Designing an antibody against ribosome modulation factor

This site asks a binder to satisfy two kinds of chemistry at once. Its helices and loops place nonpolar and aromatic surface beside charges of both signs, so covering one feature means accommodating its neighbors. The target is ribosome modulation factor from Paenarthrobacter, and the binder is an antibody Fv.

Target sequence: MSPTLSNAEILRCQQEGYNAYLEGKQPRACPYKLGTPEGEAMGDAWFRGYAASKTDRAKANKASEQTGSQ

Starting heavy and light chains: VH: QVQLQESGPGLVKPSETLSLTCTVSGGSNTIGVLEWGWIRQPPGKGLEWIGSIVDGEPTKYNPSLKSRVTISVDTSKNQFSLKMNSMTAADTAVYYCARIAHDKLDDDPDIEFEVFNYWGQGTLVTVSS VL: QSALTQPPSVSGAPGQRVAISCTGSSAVIGKDNPVHWYQQLPRTAPKLLIYGNSKRYSGVPDRFSGSQSGTSASLVITGLQPEDEADYFCQSTDSSTGALVFGTGTKVTVL

This is the structural model for those sequences.
Amino acid sequence: MSPTLSNAEILRCQQEGYNAYLEGKQPRACPYKLGTPEGEAMGDAWFRGYAASKTDRAKANKASEQTGSQ
Amino acid sequence: QVQLQESGPGLVKPSETLSLTCTVSGGSNTIGVLEWGWIRQPPGKGLEWIGSIVDGEPTKYNPSLKSRVTISVDTSKNQFSLKMNSMTAADTAVYYCARIAHDKLDDDPDIEFEVFNYWGQGTLVTVSS
Amino acid sequence: QSALTQPPSVSGAPGQRVAISCTGSSAVIGKDNPVHWYQQLPRTAPKLLIYGNSKRYSGVPDRFSGSQSGTSASLVITGLQPEDEADYFCQSTDSSTGALVFGTGTKVTVL
Repeated sequence: MSPTLSNAEILRCQQEGYNAYLEGKQPRACPYKLGTPEGEAMGDAWFRGYAASKTDRAKANKASEQTGSQ
Repeated sequence: QVQLQESGPGLVKPSETLSLTCTVSGGSNTIGVLEWGWIRQPPGKGLEWIGSIVDGEPTKYNPSLKSRVTISVDTSKNQFSLKMNSMTAADTAVYYCARIAHDKLDDDPDIEFEVFNYWGQGTLVTVSS
Repeated sequence: QSALTQPPSVSGAPGQRVAISCTGSSAVIGKDNPVHWYQQLPRTAPKLLIYGNSKRYSGVPDRFSGSQSGTSASLVITGLQPEDEADYFCQSTDSSTGALVFGTGTKVTVL
């Protein structure tokens, strides 16, 4: 049985990762521990949020370069 | 459930360049933020780390191989790759790709470490005329 | 000349205890260089077994334990079982170069 993290817990971990990128933190700043199903699930959610933040920033920068502020 | 699969030629001629690709599945668009590595194992012998990459950060290489090795990430294909120039018979080995995890000691969190927590199945590369 | 040295082989009967050492200089094993262990079953990729000196990875039985003291680390298998027959590798980081380094490997034979 996979870990039973709530949707709210998953979203919290994702938001933490999203904010970590905006704060200039590196991926190794992930606070979640490896080696247990729960720790790895929270870490995975954190990395998804971090990656989404990086993608959003890249899209915003590209749009500003091409169209001046979209 | 990250899965890794190596692909590339099984036979390389001496002096030529080895090119291997690792395809990552189950990663949910995180390949560009996680750390990835290449390891090799000559038949009947031990493991040797080749190098590691986080997209956008300086690539790490084994000092003994650094002059011949390039590792890269293609986030659009969920792949990362190894190129190794000037292959010789001594480079005959099983080549593994792996995900690298970073963590800290529980009782001394200033001490950090890296481990290889997910491995591909490996692909044999033979260097022969 | 691997930076991390292990005995080439150890053996034991089912139910017995075996220990595998991993030794190196202070640049590769010490307080700042946690040791990790991998199990490689025949014709398979290695799998993470022990990390951070002593923590068991998910799914690893209690009969596997790890420790570190000084410039030496140890993997202990108690209650040895036939499926434990494999190669075992230690791993750490060389603090002088930043390189990830593996030990020379130990074959465990179950008699």

Residues are numbered sequentially along each chain, not by an antibody scheme. All structures and outcomes here are computed, and none has been confirmed by experiment. Each variant is compared with the parent sequence, the best design up to that point.

Is predicted binding worse or better with lysine in place of heavy Val33, isoleucine in place of heavy Arg99 and tyrosine in place of heavy Lys104? Far worse. In the parent, heavy Val33 rests against target Phe47, Tyr50 and Ala51, heavy Arg99 forms a salt bridge with target Asp44, and the backbone of heavy Lys104 hydrogen-bonds to target Lys33. The variant cannot be placed reliably on the target. A charge on a nonpolar patch and a lost ion pair are both plausible causes, but neither is isolated.

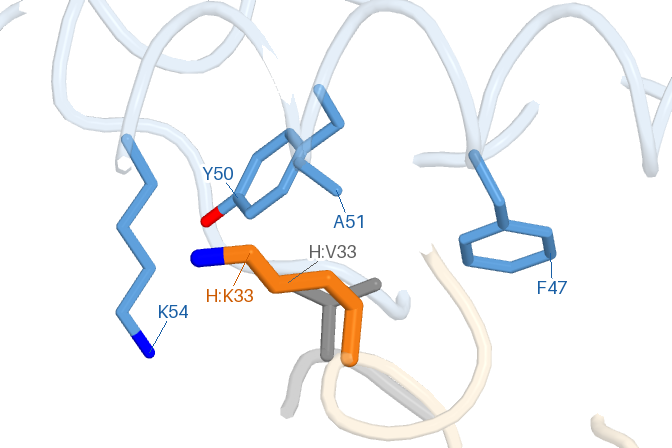
Lysine in place of heavy Val33, overlaid on the parent's pose near target Phe47, Tyr50 and Ala51, with the old side chain gray, the new one orange and target residues blue. Throughout, dashed lines are the polar contacts of just the one model drawn; some don't hold up in repeat predictions, and the text doesn't count them.

Would a variant with lysine in place of heavy Gly32, leucine in place of heavy Lys60 and glutamate in place of heavy Asp106 be expected to beat the parent sequence? Probably not; it would fall short. Heavy Lys32 adds packing against target Lys54 and a hydrogen bond to target Thr55, while heavy Leu60 removes a positive charge near target Arg28. However, heavy Glu106 fails to keep the aspartate's salt bridge with target Lys33. That loss may outweigh the gains, or the new lysine may sit poorly beside another lysine.

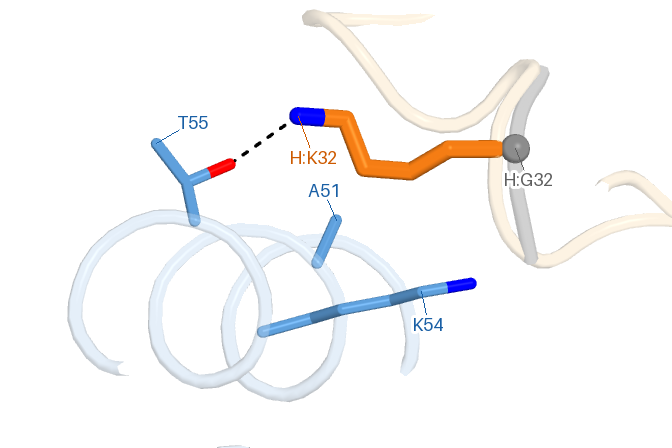
Lysine in place of heavy Gly32, with target Ala51, Lys54 and Thr55.

Is isoleucine in place of heavy Leu34 deleterious to predicted binding? No, it is about neutral, and the parent stays. Both isomers lie against target Phe47, which seems indifferent to where the side chain branches.

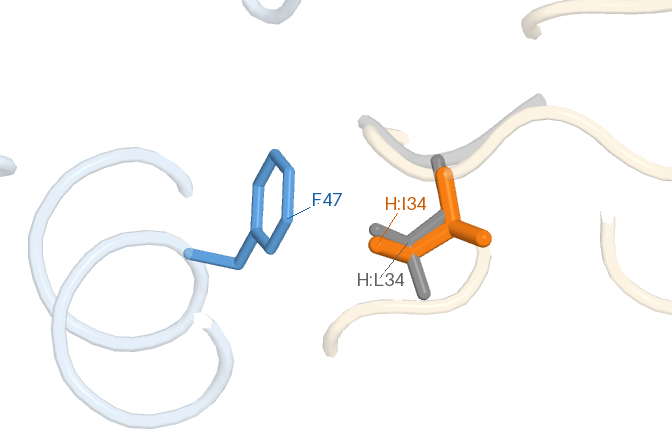
Isoleucine in place of heavy Leu34, with target Phe47.

Is the variant with valine in place of heavy Glu112 predicted to bind less or more avidly than the parent sequence? Less avidly. The glutamate forms a salt bridge with target Arg28, whereas the short, uncharged valine finds no lasting contact. The lost charge pairing probably explains the decline.

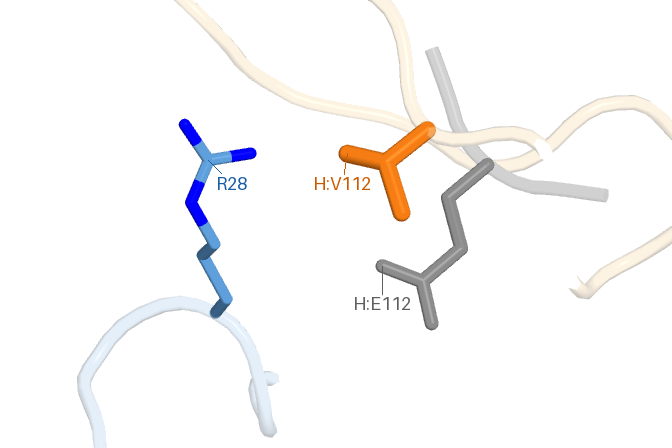
Valine in place of heavy Glu112, with target Arg28.

Could arginine in place of light Tyr57 cost the binder some of its grip? Yes, the predicted grip loosens. The tyrosine lies against target Leu34, Gly35 and Glu40 and hydrogen-bonds to that glutamate. Arginine offers only a salt bridge to it, and elsewhere heavy Ser28 and Val33 lose touch with target Arg48 and Phe47, respectively. The new ion pair apparently cannot repay the lost packing.

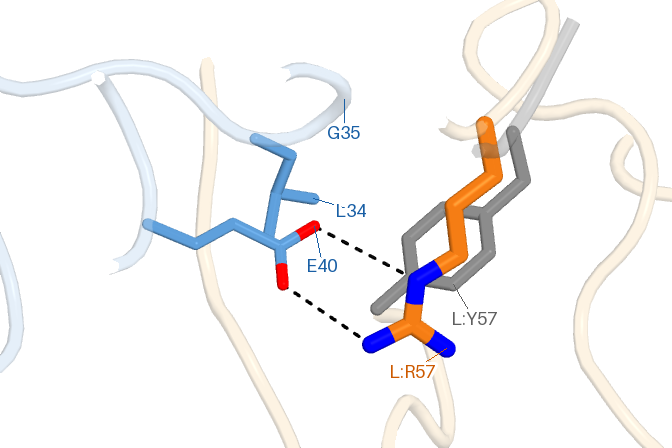
Arginine in place of light Tyr57, with target Leu34, Gly35 and Glu40.

Which direction does the computed affinity move with leucine in place of heavy His102? Downward. Both side chains touch target Arg28, so the contacts alone do not explain it. Perhaps a flat ring suits arginine's planar charged group better than a branched hydrocarbon does.

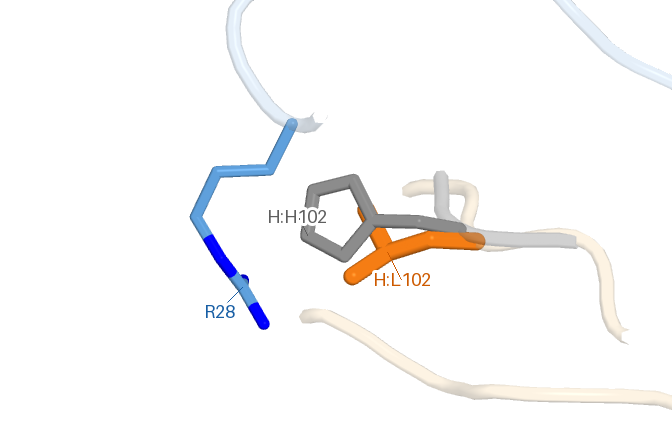
Leucine in place of heavy His102, with target Arg28.

Is modelled binding worse or better with tryptophan in place of heavy Asp103? Far worse. The aspartate nestles against target Lys33 and Leu34, pairing with the lysine's charge and hydrogen-bonding to the leucine's backbone. With tryptophan, no dependable binding arrangement emerges. Beyond removing those polar bonds, the large ring is probably too bulky to sit so close to this target loop.

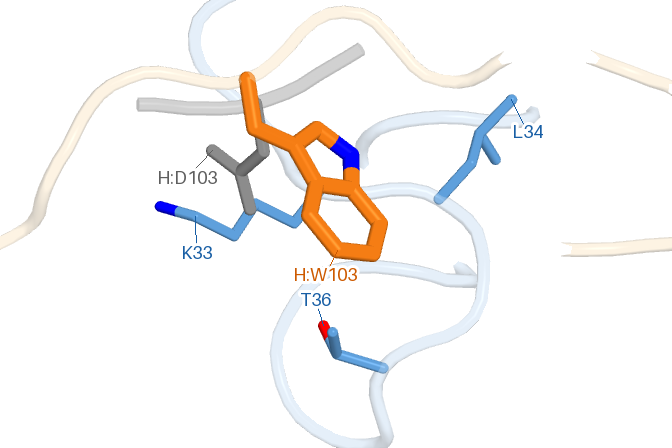
Tryptophan in place of heavy Asp103, with target Lys33, Leu34 and Thr36.

Assuming the variant with leucine in place of light Tyr57 were built, would it beat the parent sequence? Probably not; they are predicted to be about even, and tyrosine stays. Leucine gives up the contacts with target Leu34 and Glu40 but still covers target Gly35. Set beside the arginine result, this suggests that covering the glycine matters more than bonding to the glutamate.

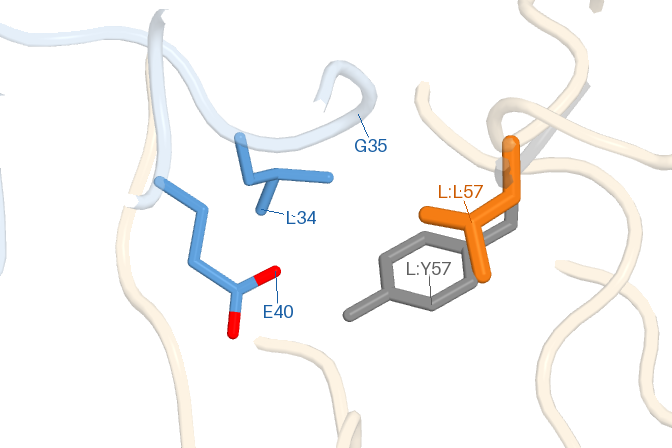
Leucine in place of light Tyr57, with target Leu34, Gly35 and Glu40.

Is it deleterious to combine leucine in place of heavy Val33, histidine in place of heavy Tyr118 and tryptophan in place of light Tyr51? Yes, predicted binding suffers severely. In the parent, heavy Val33 sits on the target's aromatic patch and heavy Tyr118 hydrogen-bonds to target Glu40. Light Tyr51, a framework residue, covers target Leu34 and Gly35 and bonds to the leucine's backbone. The variant yields no trustworthy complex. Enlarging two packed side chains may crowd the interface, though no single mutation can be blamed.

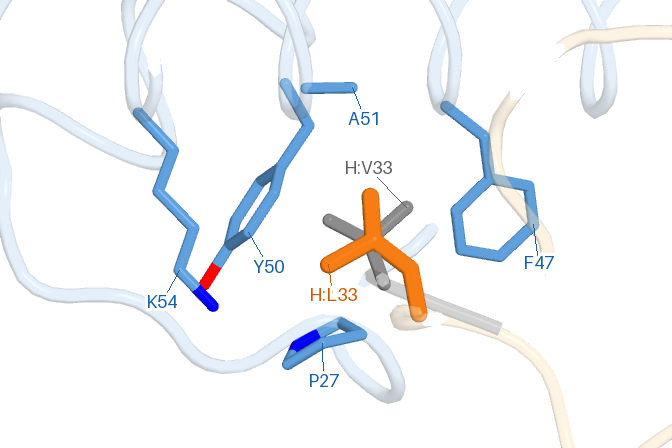
Leucine in place of heavy Val33, with target Pro27, Phe47, Tyr50 and Ala51.

With glutamine in place of heavy Val54, is the antibody expected to bind less or more avidly? More avidly, and this variant becomes the parent sequence. The valine, in CDR-H2, has no consistent contact with the target, while glutamine reaches target Pro27. Its extra length probably lets it extend the interface, and its amide can tolerate remaining partly in water.

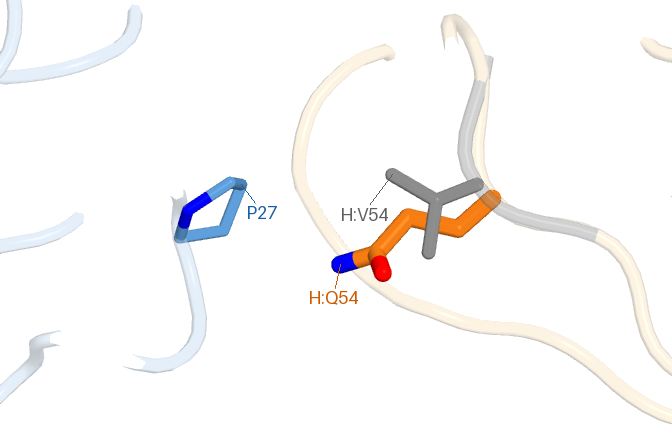
Glutamine in place of heavy Val54, with target Pro27.

Could leucine in place of heavy Thr30, tyrosine in place of heavy His102 and alanine in place of heavy Asp103 cost the binder some grip? No, the predicted grip stays much as before, and the parent is kept. Heavy Leu30 still touches target Phe47 and Arg48, and heavy Tyr102 still touches target Arg28, without the hydrogen bond that histidine makes in this parent. Heavy Ala103 retains only the contact with target Leu34.

Among several gains and losses elsewhere, the backbone of heavy Gly26 picks up a hydrogen bond to target Arg48 and heavy Gln54 leaves target Pro27. The effects may cancel. Still, tolerance of alanine in this combination supports the idea that size was tryptophan's problem at heavy position 103.

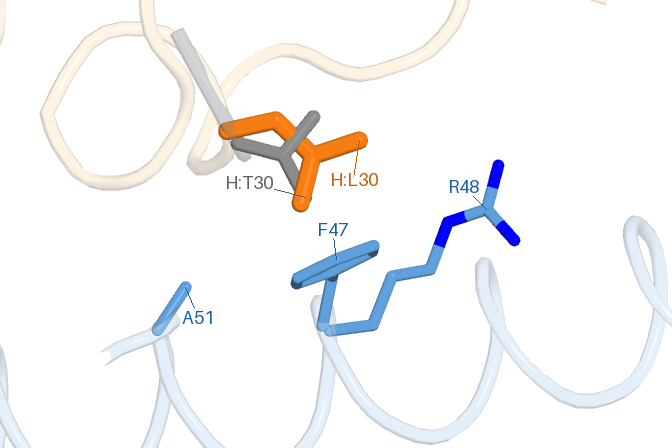
Leucine in place of heavy Thr30, with target Phe47, Arg48 and Ala51.

Which way does predicted affinity move with glycine in place of heavy Ser28, histidine in place of heavy Leu34 and phenylalanine in place of light Tyr51? Upward, and all three mutations are carried forward. Heavy Gly28 only grazes target Arg48, where serine made fuller contact, and heavy His34 takes over against target Phe47. Light Phe51 still covers target Leu34 and Gly35 but lacks the hydroxyl for the backbone hydrogen bond. Other contacts also lapse, including that of heavy Gln54 with target Pro27, so the contacts do not account for the improvement.

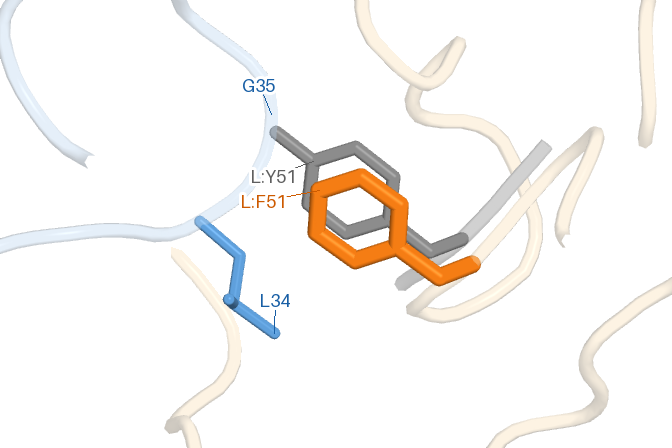
Phenylalanine in place of light Tyr51, with target Leu34 and Gly35.

Is computed binding worse or better with histidine in place of heavy Gly32? Better, and the mutation joins the parent sequence. Glycine, in CDR-H1, offers only a backbone hydrogen bond to target Lys54. Histidine keeps it, settles against target Ala51 and Lys54, and hydrogen-bonds to target Thr55 and the backbone of target Ala51. A largely uncharged ring that can both pack and form hydrogen bonds seems well suited to this stretch of helix.

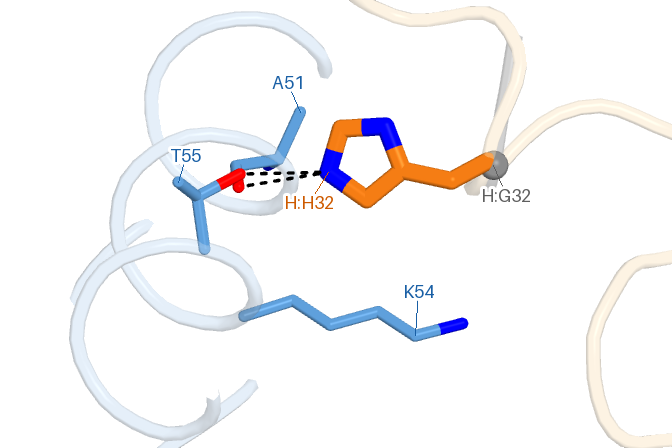
Histidine in place of heavy Gly32, with target Ala51, Lys54 and Thr55.

Would a variant with asparagine in place of heavy Tyr118, aspartate in place of light Phe51 and histidine in place of light Tyr57 outdo the parent sequence? Probably not; they are modelled as roughly even, so the parent stands. Heavy Tyr118 by now only brushes target Glu40, leaving little to lose. Light Asp51 nearly lets go of the target loop, but light His57 covers target Leu34 and Gly35, which may compensate. The salt bridge between heavy Arg99 and target Asp44 also disappears, without an evident net cost.

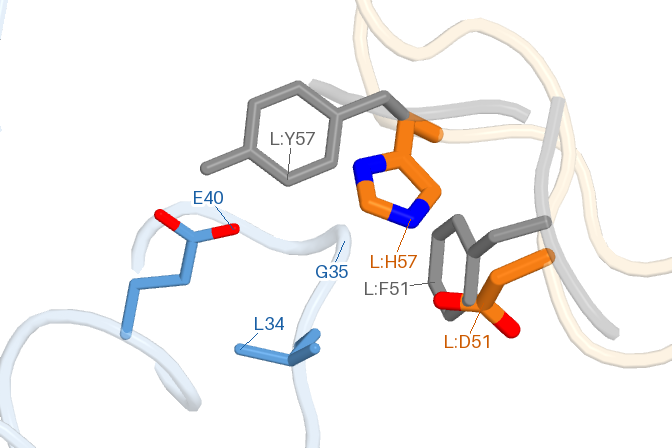
Histidine in place of light Tyr57 and aspartate in place of light Phe51, with target Leu34, Gly35 and Glu40.

Is proline in place of heavy His34 deleterious to predicted binding? Yes, severely so. Proline still touches target Phe47, but nearby heavy His32 loses its hydrogen bonds to target Ala51, Lys54 and Thr55, and new contacts elsewhere do not make up the difference. Proline restricts the backbone and has no amide hydrogen, so it probably reshapes CDR-H1.

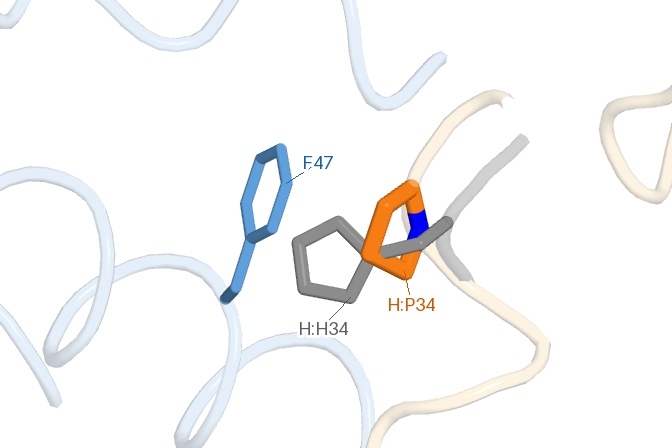
Proline in place of heavy His34, with target Phe47.

With serine in place of heavy Gly28, leucine in place of heavy His34 and tyrosine in place of light Phe51, is binding predicted to be less or more avid? Less avid. This reverses the earlier triple mutation while keeping heavy His32. Neither residue at heavy position 28 holds a contact, heavy Leu34 meets target Phe47, and light Tyr51 regains its bond to the backbone of target Leu34. Heavy Tyr118 bonds to target Glu40 again, while heavy Thr30 leaves target Ala51. The cause remains unclear, but added hydrogen bonds do not guarantee improvement.

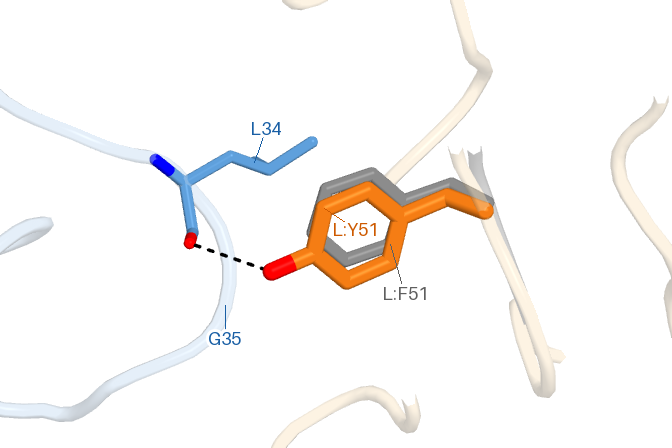
Tyrosine in place of light Phe51, with target Leu34 and Gly35.

Could isoleucine in place of heavy Val33, leucine in place of light Phe51 and arginine in place of light Tyr57 weaken the binder's hold? Yes, the modelled hold loosens. Heavy Ile33 keeps valine's contacts, light Leu51 touches only target Leu34, and light Arg57 again trades packing for a salt bridge with target Glu40. Neither light-chain side chain now covers target Gly35, and heavy Asp55 loses its salt bridge with target Lys54. Either loss could contribute.

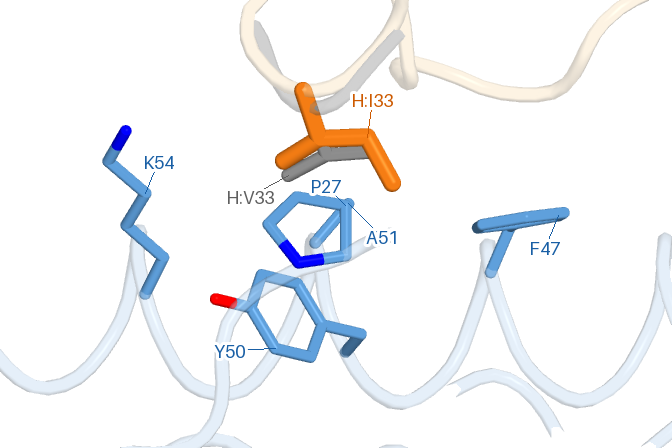
Isoleucine in place of heavy Val33, with target Pro27, Phe47, Tyr50 and Ala51.

The best design overall carries heavy Gly28, His32, His34 and Gln54 together with light Phe51. It is predicted to bind far better than the starting antibody, through a confidently modelled interface.

Final sequence: VH: QVQLQESGPGLVKPSETLSLTCTVSGGGNTIHVHEWGWIRQPPGKGLEWIGSIQDGEPTKYNPSLKSRVTISVDTSKNQFSLKMNSMTAADTAVYYCARIAHDKLDDDPDIEFEVFNYWGQGTLVTVSS VL: QSALTQPPSVSGAPGQRVAISCTGSSAVIGKDNPVHWYQQLPRTAPKLLIFGNSKRYSGVPDRFSGSQSGTSASLVITGLQPEDEADYFCQSTDSSTGALVFGTGTKVTVL

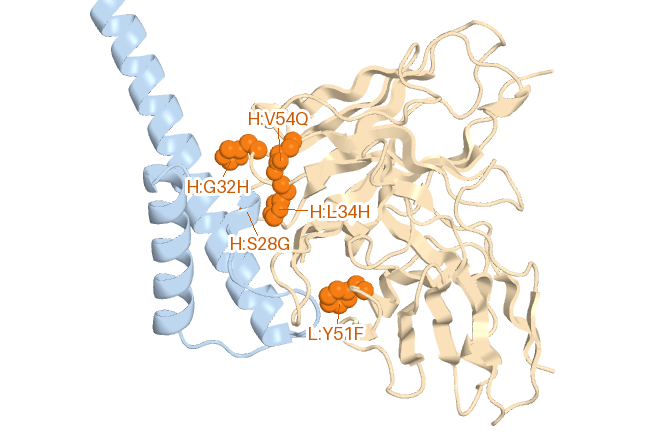
The whole final complex, with the target pale blue, the binder pale orange and side chains that differ from the start as orange spheres.

Along the target helix from Phe47 to Thr55, the predictions favor histidine at heavy position 32 for packing and hydrogen bonding, and a compact nonpolar valine at heavy 33, although replacements there appear only in combinations. Heavy 34 accepts leucine, isoleucine or histidine against target Phe47. Glutamine is favored over valine at heavy 54, even though its contact does not persist, and heavy Gly28, heavy His34 and light Phe51 are favored as a set.

Around the target's basic residues, the predictions favor acidic partners. Heavy Asp55 meets target Lys54, and heavy Asp103 and Asp106 meet target Lys33. Target Arg28 appears to prefer a ring at heavy 102 and, in the starting complex, glutamate at heavy 112. Over target Leu34 and Gly35, they favor uncharged packing from at least one of light positions 51 and 57. The changes to avoid are proline at heavy 34, great bulk at heavy 103, and arginine at light 57, which gains a salt bridge at the expense of packing.